# Side-chain changes in a minibinder against ribosome-binding factor A

The target was ribosome-binding factor A from Gammaproteobacteria: MAREFSRSDRVAAEVQRELATTIQMEFRNPKLGFITVNTVRVSRDLDVAKVYVGVMNADESQIEESLKILNKSAPWLRHALSGRVRMRRVPELRFVFDESIERGARLTTLIENLDLPDKKDDADSD

The starting minibinder was: SPEFPRKADELARKYGKAASLVAFFLHDEGFSEEESIRAADIVAQLSLASKTREEFRQAIKKNLPEISDENVDTIVIMVEIVDANEQ

Predicted complex (target, then binder):
């Protein structure tokens, strides 16, 4: 009746909002690039959240290090998030580099020429 | 178990958020819940006792030889990030 979005969409939105705040407050350090939470996709069973992050003002090695630290901190971030969100169980967090700006540019260039088989459903696990 | 997050929260109250981060990290790296809490407690004490990054890193290696060199480096970075942001 009042629900227009899936439960996984609502979980993804809440995780994105609260995780962006947590990372900004806790993971602000010159040794890391500037980390942004761009998109969160949650699996249909709500077990896993794939977190697409941007890493600004960073070379490739800093991007890799930032992703490494984020993923090694994921269980702690999940626990910290559980105190801030209103869901019974917070999904497991998996951080990946957001290639969507570069991928979008590639897709824009390619769309004039091709038929692209792409699945962007819940918990795109690649 | 639900006891592990509570003990990690106790470390955070005693030493700061970095102590709980280290406990969760070590547990995810394969340490038991008890070993993770014990090691995180020791890391927190060494952090307070150390004046430099290198002193801290060497103190971890000396007192917790079961932690790999890569994981010691990760711990040092994690503590620097989180402690700086608690100030």
């Amino acid at each position: 009746m009042a629900r227009e979005f899936s439960r996984s969409d609502r979980v993804a939105a809440e995780v994105q909002r609260e995780l962006a705040t947590t990372i900004q407050m806790e993971f602000r350090n010159p040794k890391l690039g500037f980390i942004t939470v761009n998109t969160v996709r949650v699996s249909r069973d709500l077990d896993v959240a794939k977190v697409y992050v941007g890493v600004m003002n960073a070379d490739e090695s800093q991007i890799e290090e930032s992703l490494k630290i984020l993923n090694k901190s994921a269980p702690w971030l999940r626990h910290a998030l559980s105190g801030r969100v209103r869901m019974r169980r917070v999904p497991e967090l998996r951080f990946v580099f957001d290639e969507s700006i570069e991928r979008g540019a590639r897709l824009t260039t390619l769309i004039e020429n091709l038929d692209l088989p792409d699945k962007k459903d819940d918990a795109d696990s690649d | 178990s639900p006891e592990f997050p509570r003990k990690a929260d106790e470390l955070a109250r005693k030493y700061g958020k970095a102590a709980s981060l280290v406990a969760f990290f070590l547990h995810d790296e394969g340490f038991s819940e008890e070993e993770s809490i014990r090691a995180a407690d020791i890391v927190a004490q060494l952090s307070l006792a150390s004046k430099t990054r290198e002193e801290f890193r060497q103190a971890i290696k000396k007192n917790l030889p079961e932690i790999s060199d890569e994981n010691v480096d990760t711990i040092v970075i994690m503590v620097e990030i989180v402690d700086a942001n608690e100030q």

All structures and rankings described here were computed predictions rather than measurements.

## Helix 5 and the target's aromatic residues

The first design carried V82M, at a helix 5 valine that only grazed target Glu26. It ranked better than the start and became the incumbent. Met82 lay against target Phe27 and Trp76, suggesting that its longer, flexible side chain reached nonpolar surface that valine could not.

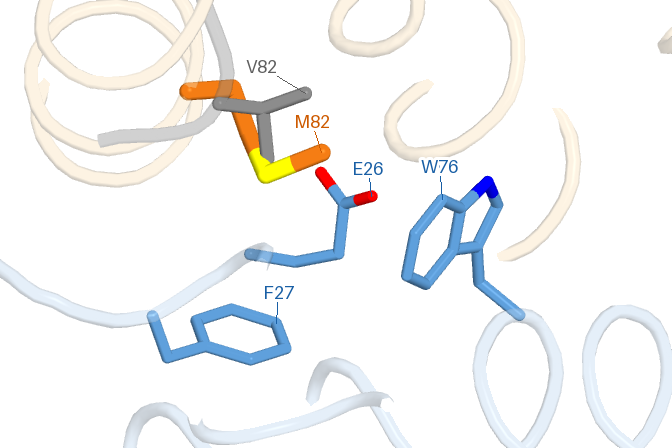
V82M, with the old side chain in gray, the new in orange, and target Glu26, Phe27 and Trp76 in blue. Dashes in these pictures mark polar contacts in a single prediction; the description keeps to bonds found in a majority of the models.

L21A/I77Y/E80K/I81L altered binder Leu21, which touched target Ser73 and Trp76; Ile77, on target Ile69; Glu80, salt-bridged to target Lys31; and Ile81, against target Phe27, Asn29 and Leu32. The design ranked far worse. Tyr77 and Leu81 gained contacts, but Ala21 no longer reached target Ser73 and Lys80 lost the salt bridge. Reduced packing or the reversed charge may have contributed.

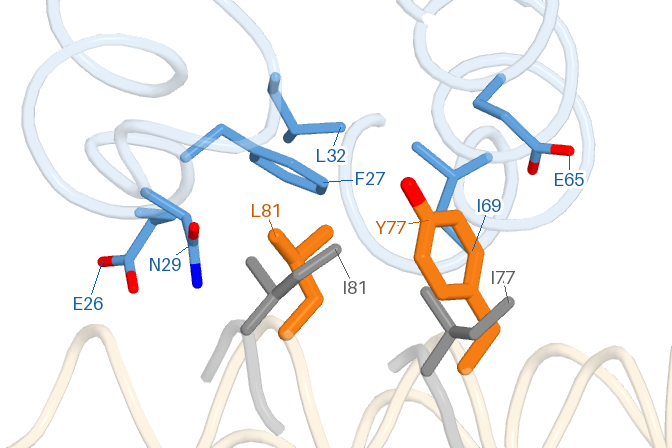
I81L and I77Y beside target Phe27, Asn29, Leu32, Glu65 and Ile69.

## Helices 1 and 2 around target Trp76 and His79

P5V replaced a helix 1 proline at the fringe of target His79. This ranked far worse, and the complex could not be modelled reliably. So slight a contact does not explain the result.

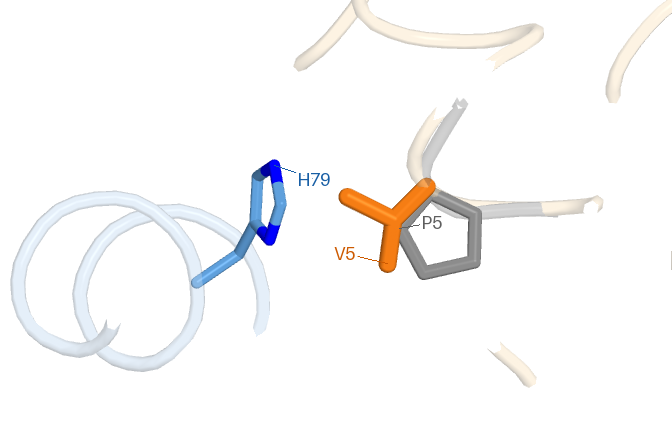
P5V near target His79, laid onto the earlier design's pose.

P5N/L21K/F24L/I81F changed the same proline and three hydrophobic binder residues: Leu21 on target Ser73 and Trp76, Phe24 across target Pro75, Trp76 and His79, and Ile81 against the target's Phe27 loop. It too ranked far worse, with no dependable placement. A charge within hydrophobic packing was one possible cause among several.

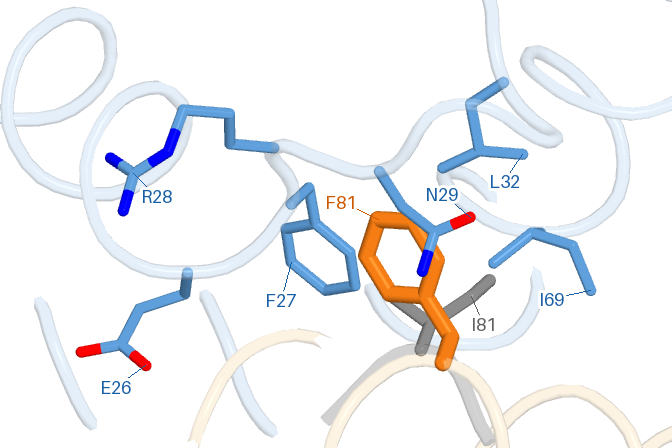
I81F laid onto the earlier pose, near target Phe27, Asn29, Leu32 and Ile69.

Binder Ser20, hydrogen-bonded to target Trp76, was changed in S20M. The ranking was far worse. Met20 rested against that tryptophan without the bond, and binder Met82 lost contact with target Phe27. Nonpolar bulk was apparently a poor substitute for a small polar group.

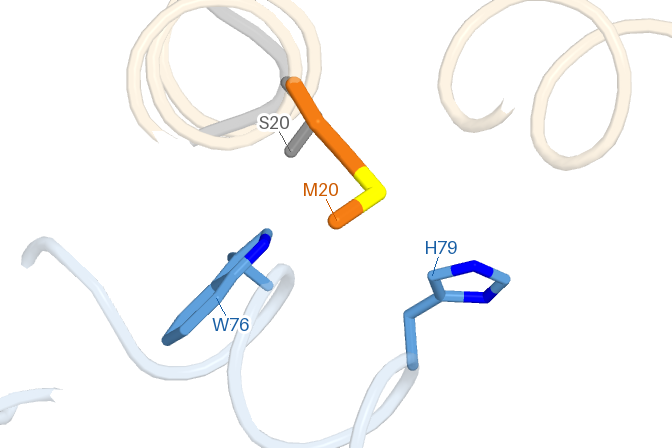
S20M beside target Trp76 and His79.

D9E/F24L/D28L/I77F involved binder Asp9, hydrogen-bonded to target His79; Phe24 and Asp28, which both met target Pro75; and Ile77, on target Ile69. The combination ranked far worse and left the binding arrangement uncertain. Losing the Phe24 ring may have mattered, although this design did not isolate it.

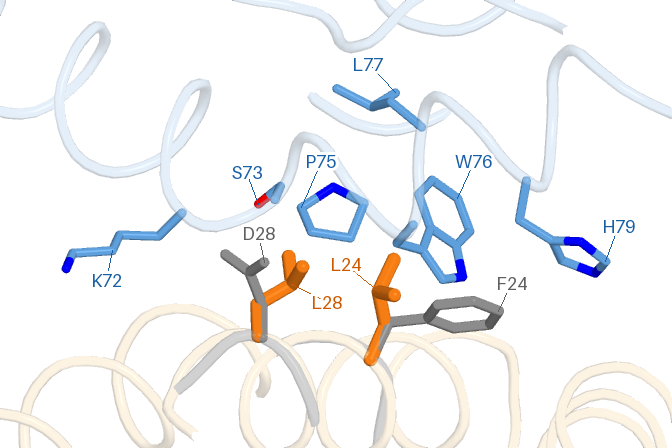
F24L and D28L laid onto the earlier pose, near target Pro75, Trp76 and His79.

## Along the target helix from Ile69 to His79

Before P5T/D9N/E29K/R53S, binder Pro5 skirted target His79, Asp9 hydrogen-bonded to it, Glu29 lightly touched target Lys72, and Arg53 lay near the like charge of target Lys31. This design ranked far worse, with no trustworthy model of the complex. Any relief from removing Arg53 was perhaps outweighed by losing Pro5 or by placing a lysine near target Lys72.

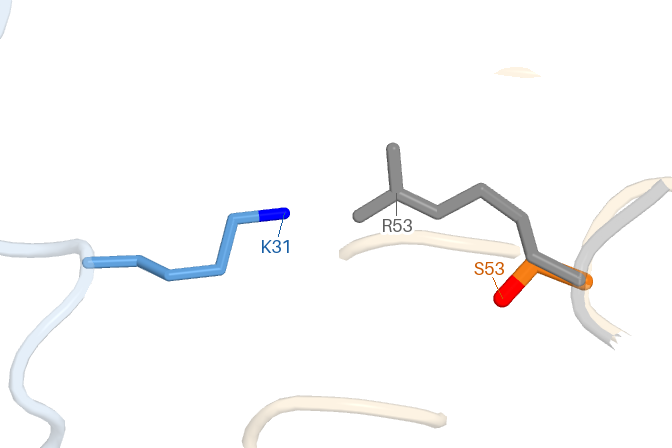
R53S near target Lys31, laid onto the earlier pose.

P2A/L46A/T74I/I77T changed binder Pro2 and Leu46, neither in sustained contact with the target, along with Thr74 on target Lys72 and Ile77 on target Ile69. It ranked better, and all four changes joined V82M in the incumbent. Ile74 and Thr77 kept the same partners, the alanines stayed off the interface, and binder Met82 lost target Phe27. Isoleucine may have suited the hydrocarbon stem of target Lys72, but no single change could be credited.

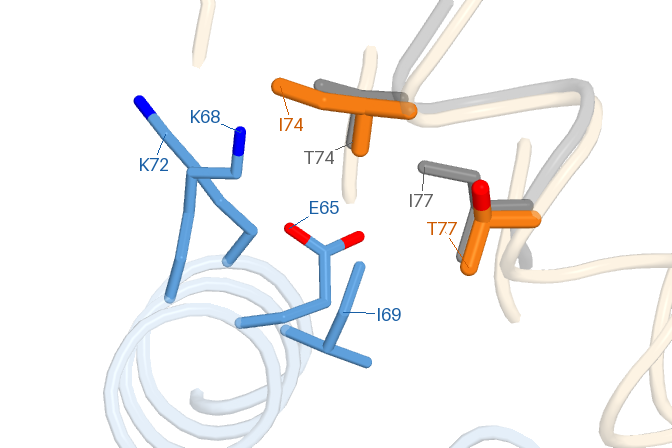
I77T and T74I beside target Glu65, Lys68, Ile69 and Lys72.

D28E lengthened the binder aspartate resting on target Pro75. The design ranked about the same and was not retained. Glu28 kept the contact, so this position seemed to accommodate either acid.

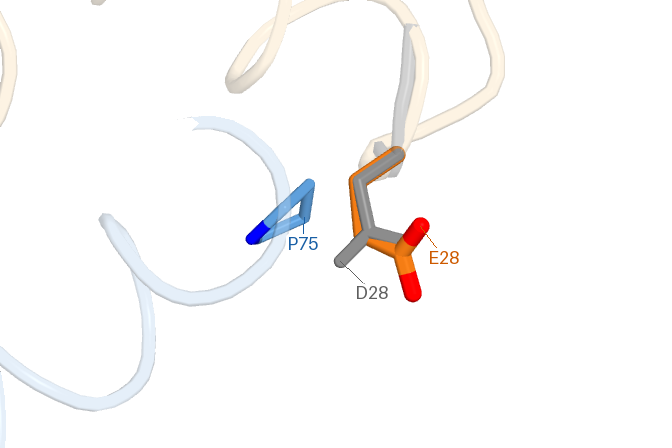
D28E beside target Pro75.

In L21P, proline replaced the helix 2 leucine covering target Ser73 and Trp76. A far worse ranking followed. Pro21 touched only the tryptophan, and binder Lys17 lost its packing against target Glu26 and Trp76. Being short and lacking a backbone amide hydrogen, proline probably reduced coverage and disturbed the helix.

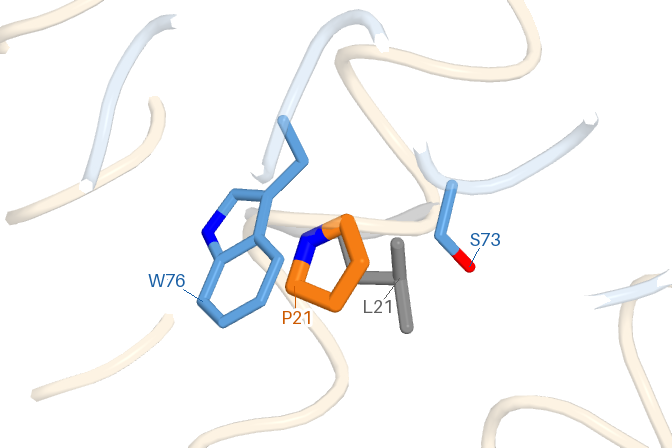
L21P beside target Ser73 and Trp76.

## The target's Phe27 loop and Trp76 patch

N85L replaced the binder asparagine that hydrogen-bonded to the backbone of target Glu26 and Arg28. The design ranked far worse and could not be placed with confidence. Leucine is similar in size but its side chain cannot form these bonds, which likely anchored the end of helix 5.

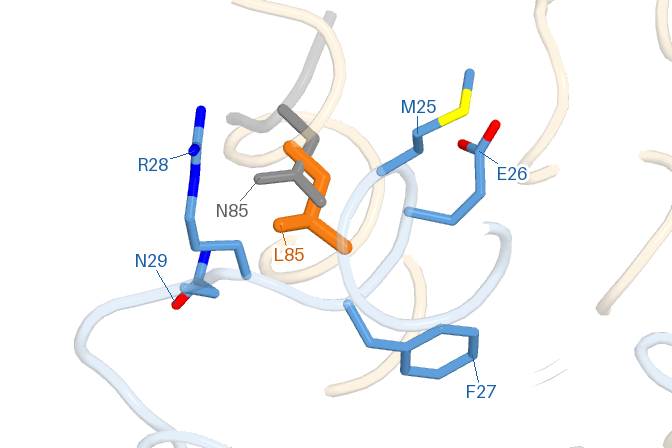
N85L laid onto the earlier pose, beside target Met25 through Asn29.

F24N/F25R/T77L/E80D altered binder Phe24 on the target's Trp76 patch, Phe25 on target Lys72, Thr77 on target Ile69, and Glu80, paired with target Lys31. This also ranked far worse, leaving the interface unresolved. Plausibly, removing both rings cost packing while Arg25 repelled target Lys72.

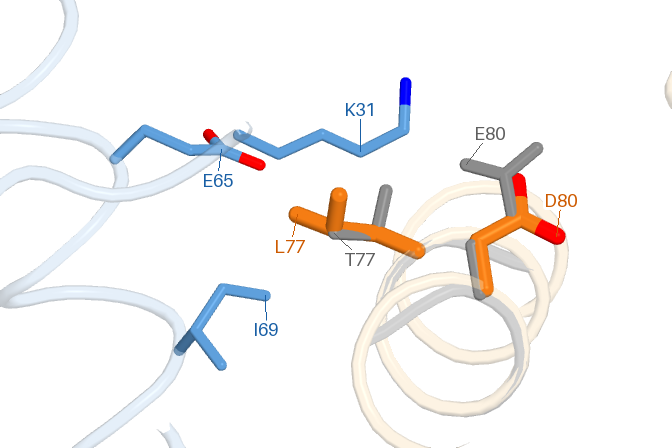
T77L and E80D laid onto the earlier pose, near target Lys31, Glu65 and Ile69.

S20V exchanged the binder serine bonded to target Trp76 for valine. It ranked far worse than the incumbent. Val20 touched the ring without a hydrogen bond, while binder Lys17 and Met82 lost packing against target Trp76 and Glu26, respectively. As with methionine, the site appeared to prefer a small hydroxyl-bearing residue.

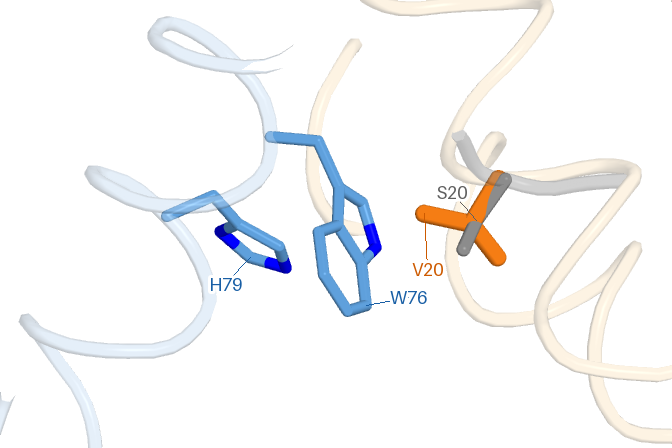
S20V beside target Trp76 and His79.

D9E/S20E/F24Y/D28E changed binder Asp9 and Ser20, hydrogen-bonded to target His79 and Trp76 respectively, plus Phe24 and Asp28 around target Pro75. The design ranked far worse. Glu20 still bonded to target Trp76, Tyr24 added a bond to target His79, and Glu28 kept its contact, but Glu9 disengaged. Since D28E alone had been neutral, the lost Asp9 bond or extra bulk at binder positions 20 and 24 seemed likelier causes.

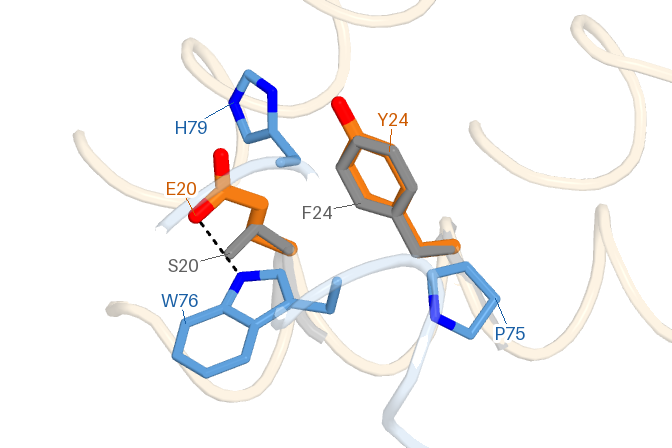
F24Y and S20E beside target Pro75, Trp76 and His79.

## The target's lysines and the surface around Pro75

I74Y put tyrosine in place of the binder isoleucine lying along target Lys72. The result ranked far worse. Tyr74 kept that partner, but binder Leu21 lost target Ser73, Thr77 lost target Ile69, and Arg53 moved away from target Lys31. Such scattered effects suggested that the ring had shifted the whole binder.

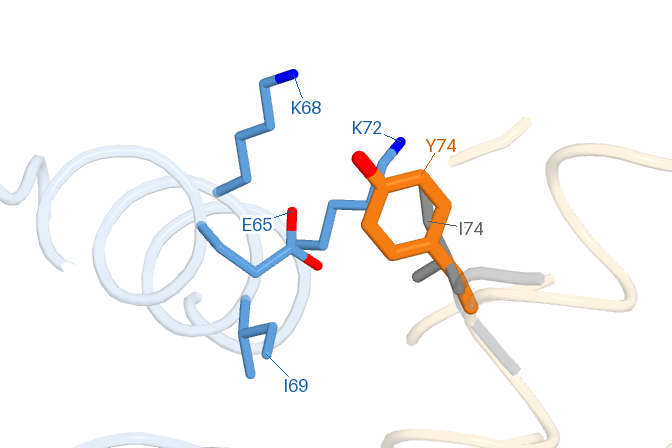
I74Y beside target Glu65, Lys68, Ile69 and Lys72.

E80Q neutralized the binder glutamate that lay against target Lys31 in a salt bridge. The ranking was essentially unchanged, and the incumbent stayed. Gln80 only brushed target Asn29 and Lys31, implying that the bridge had contributed little.

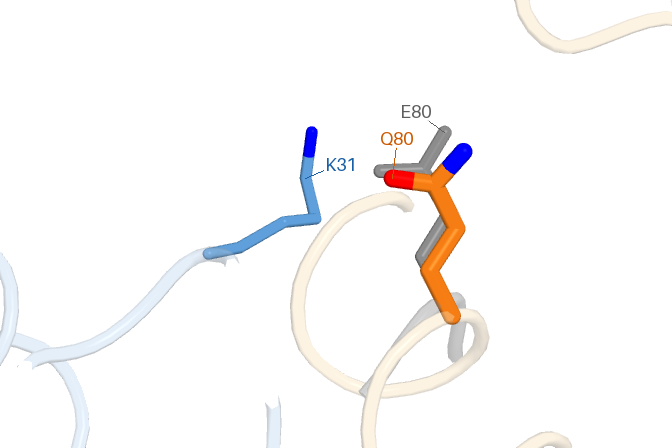
E80Q beside target Lys31.

I74H again replaced the binder isoleucine on target Lys72. This design ranked far worse, even though His74 touched target Lys68 as well as Lys72, and binder Met78 gained target Ile69. The contacts do not account for the drop, though a poor fit for rings would agree with the tyrosine result.

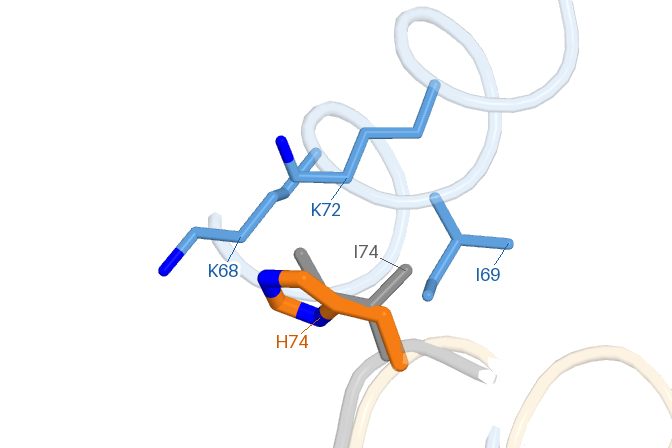
I74H beside target Lys68, Ile69 and Lys72.

F24M changed only the binder phenylalanine spanning target Pro75, Trp76 and His79. It ranked far worse, and no reliable complex emerged. A flexible chain probably could not replace a flat ring against these cyclic side chains, consistent with the designs containing Leu24 or Asn24.

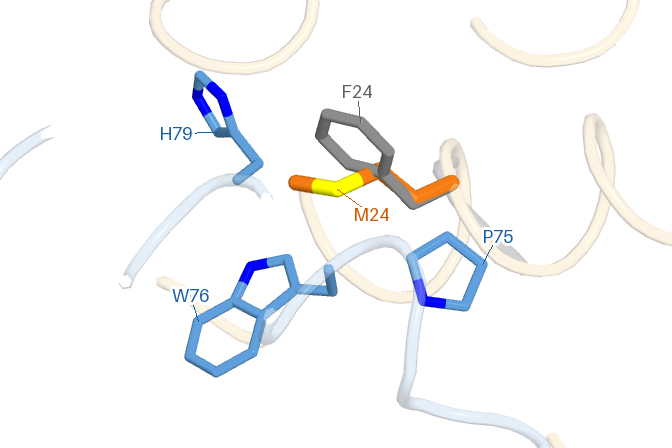
F24M laid onto the earlier pose, near target Pro75, Trp76 and His79.

## The interface as a whole

The best design carried P2A/L46A/T74I/I77T/V82M, ranked far better than the start and had a confidently predicted interface.

Its sequence was: SAEFPRKADELARKYGKAASLVAFFLHDEGFSEEESIRAADIVAQASLASKTREEFRQAIKKNLPEISDENVDIIVTMVEIMDANEQ

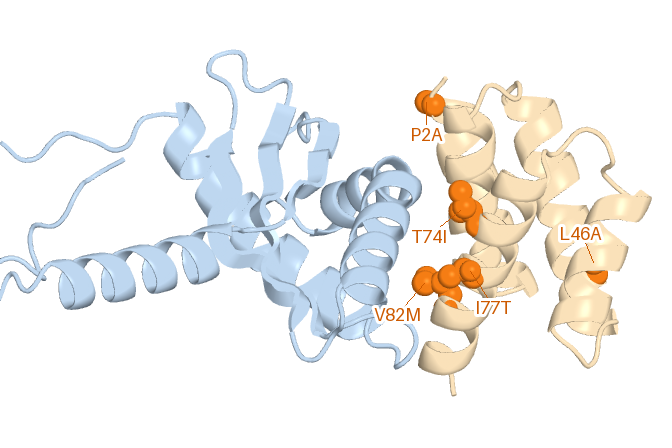
The final complex, with the target pale blue, the binder pale orange and side chains differing from the start as orange spheres.

The predictions favored a binder whose helix 2 covered target Trp76 and its neighbors, with a small polar Ser20, a full-sized aliphatic Leu21 and an aromatic Phe24. On helix 5 they favored a long, flexible Met82 reaching the same tryptophan, a branched Ile74 along target Lys72, and the Asn85 amide bonded to the target backbone. Binder Pro5 also mattered, for reasons its contacts did not reveal. Binder Asp9, Phe25, Thr77 and Ile81 made supporting contacts but were never changed alone, whereas position 28 accepted either acid and position 80 accepted glutamine.

The predictions disfavored nonpolar replacements for binder Ser20 or Asn85, proline at 21, loss of the ring at 24, and rings at 74. Added contacts did not by themselves make a design rank better.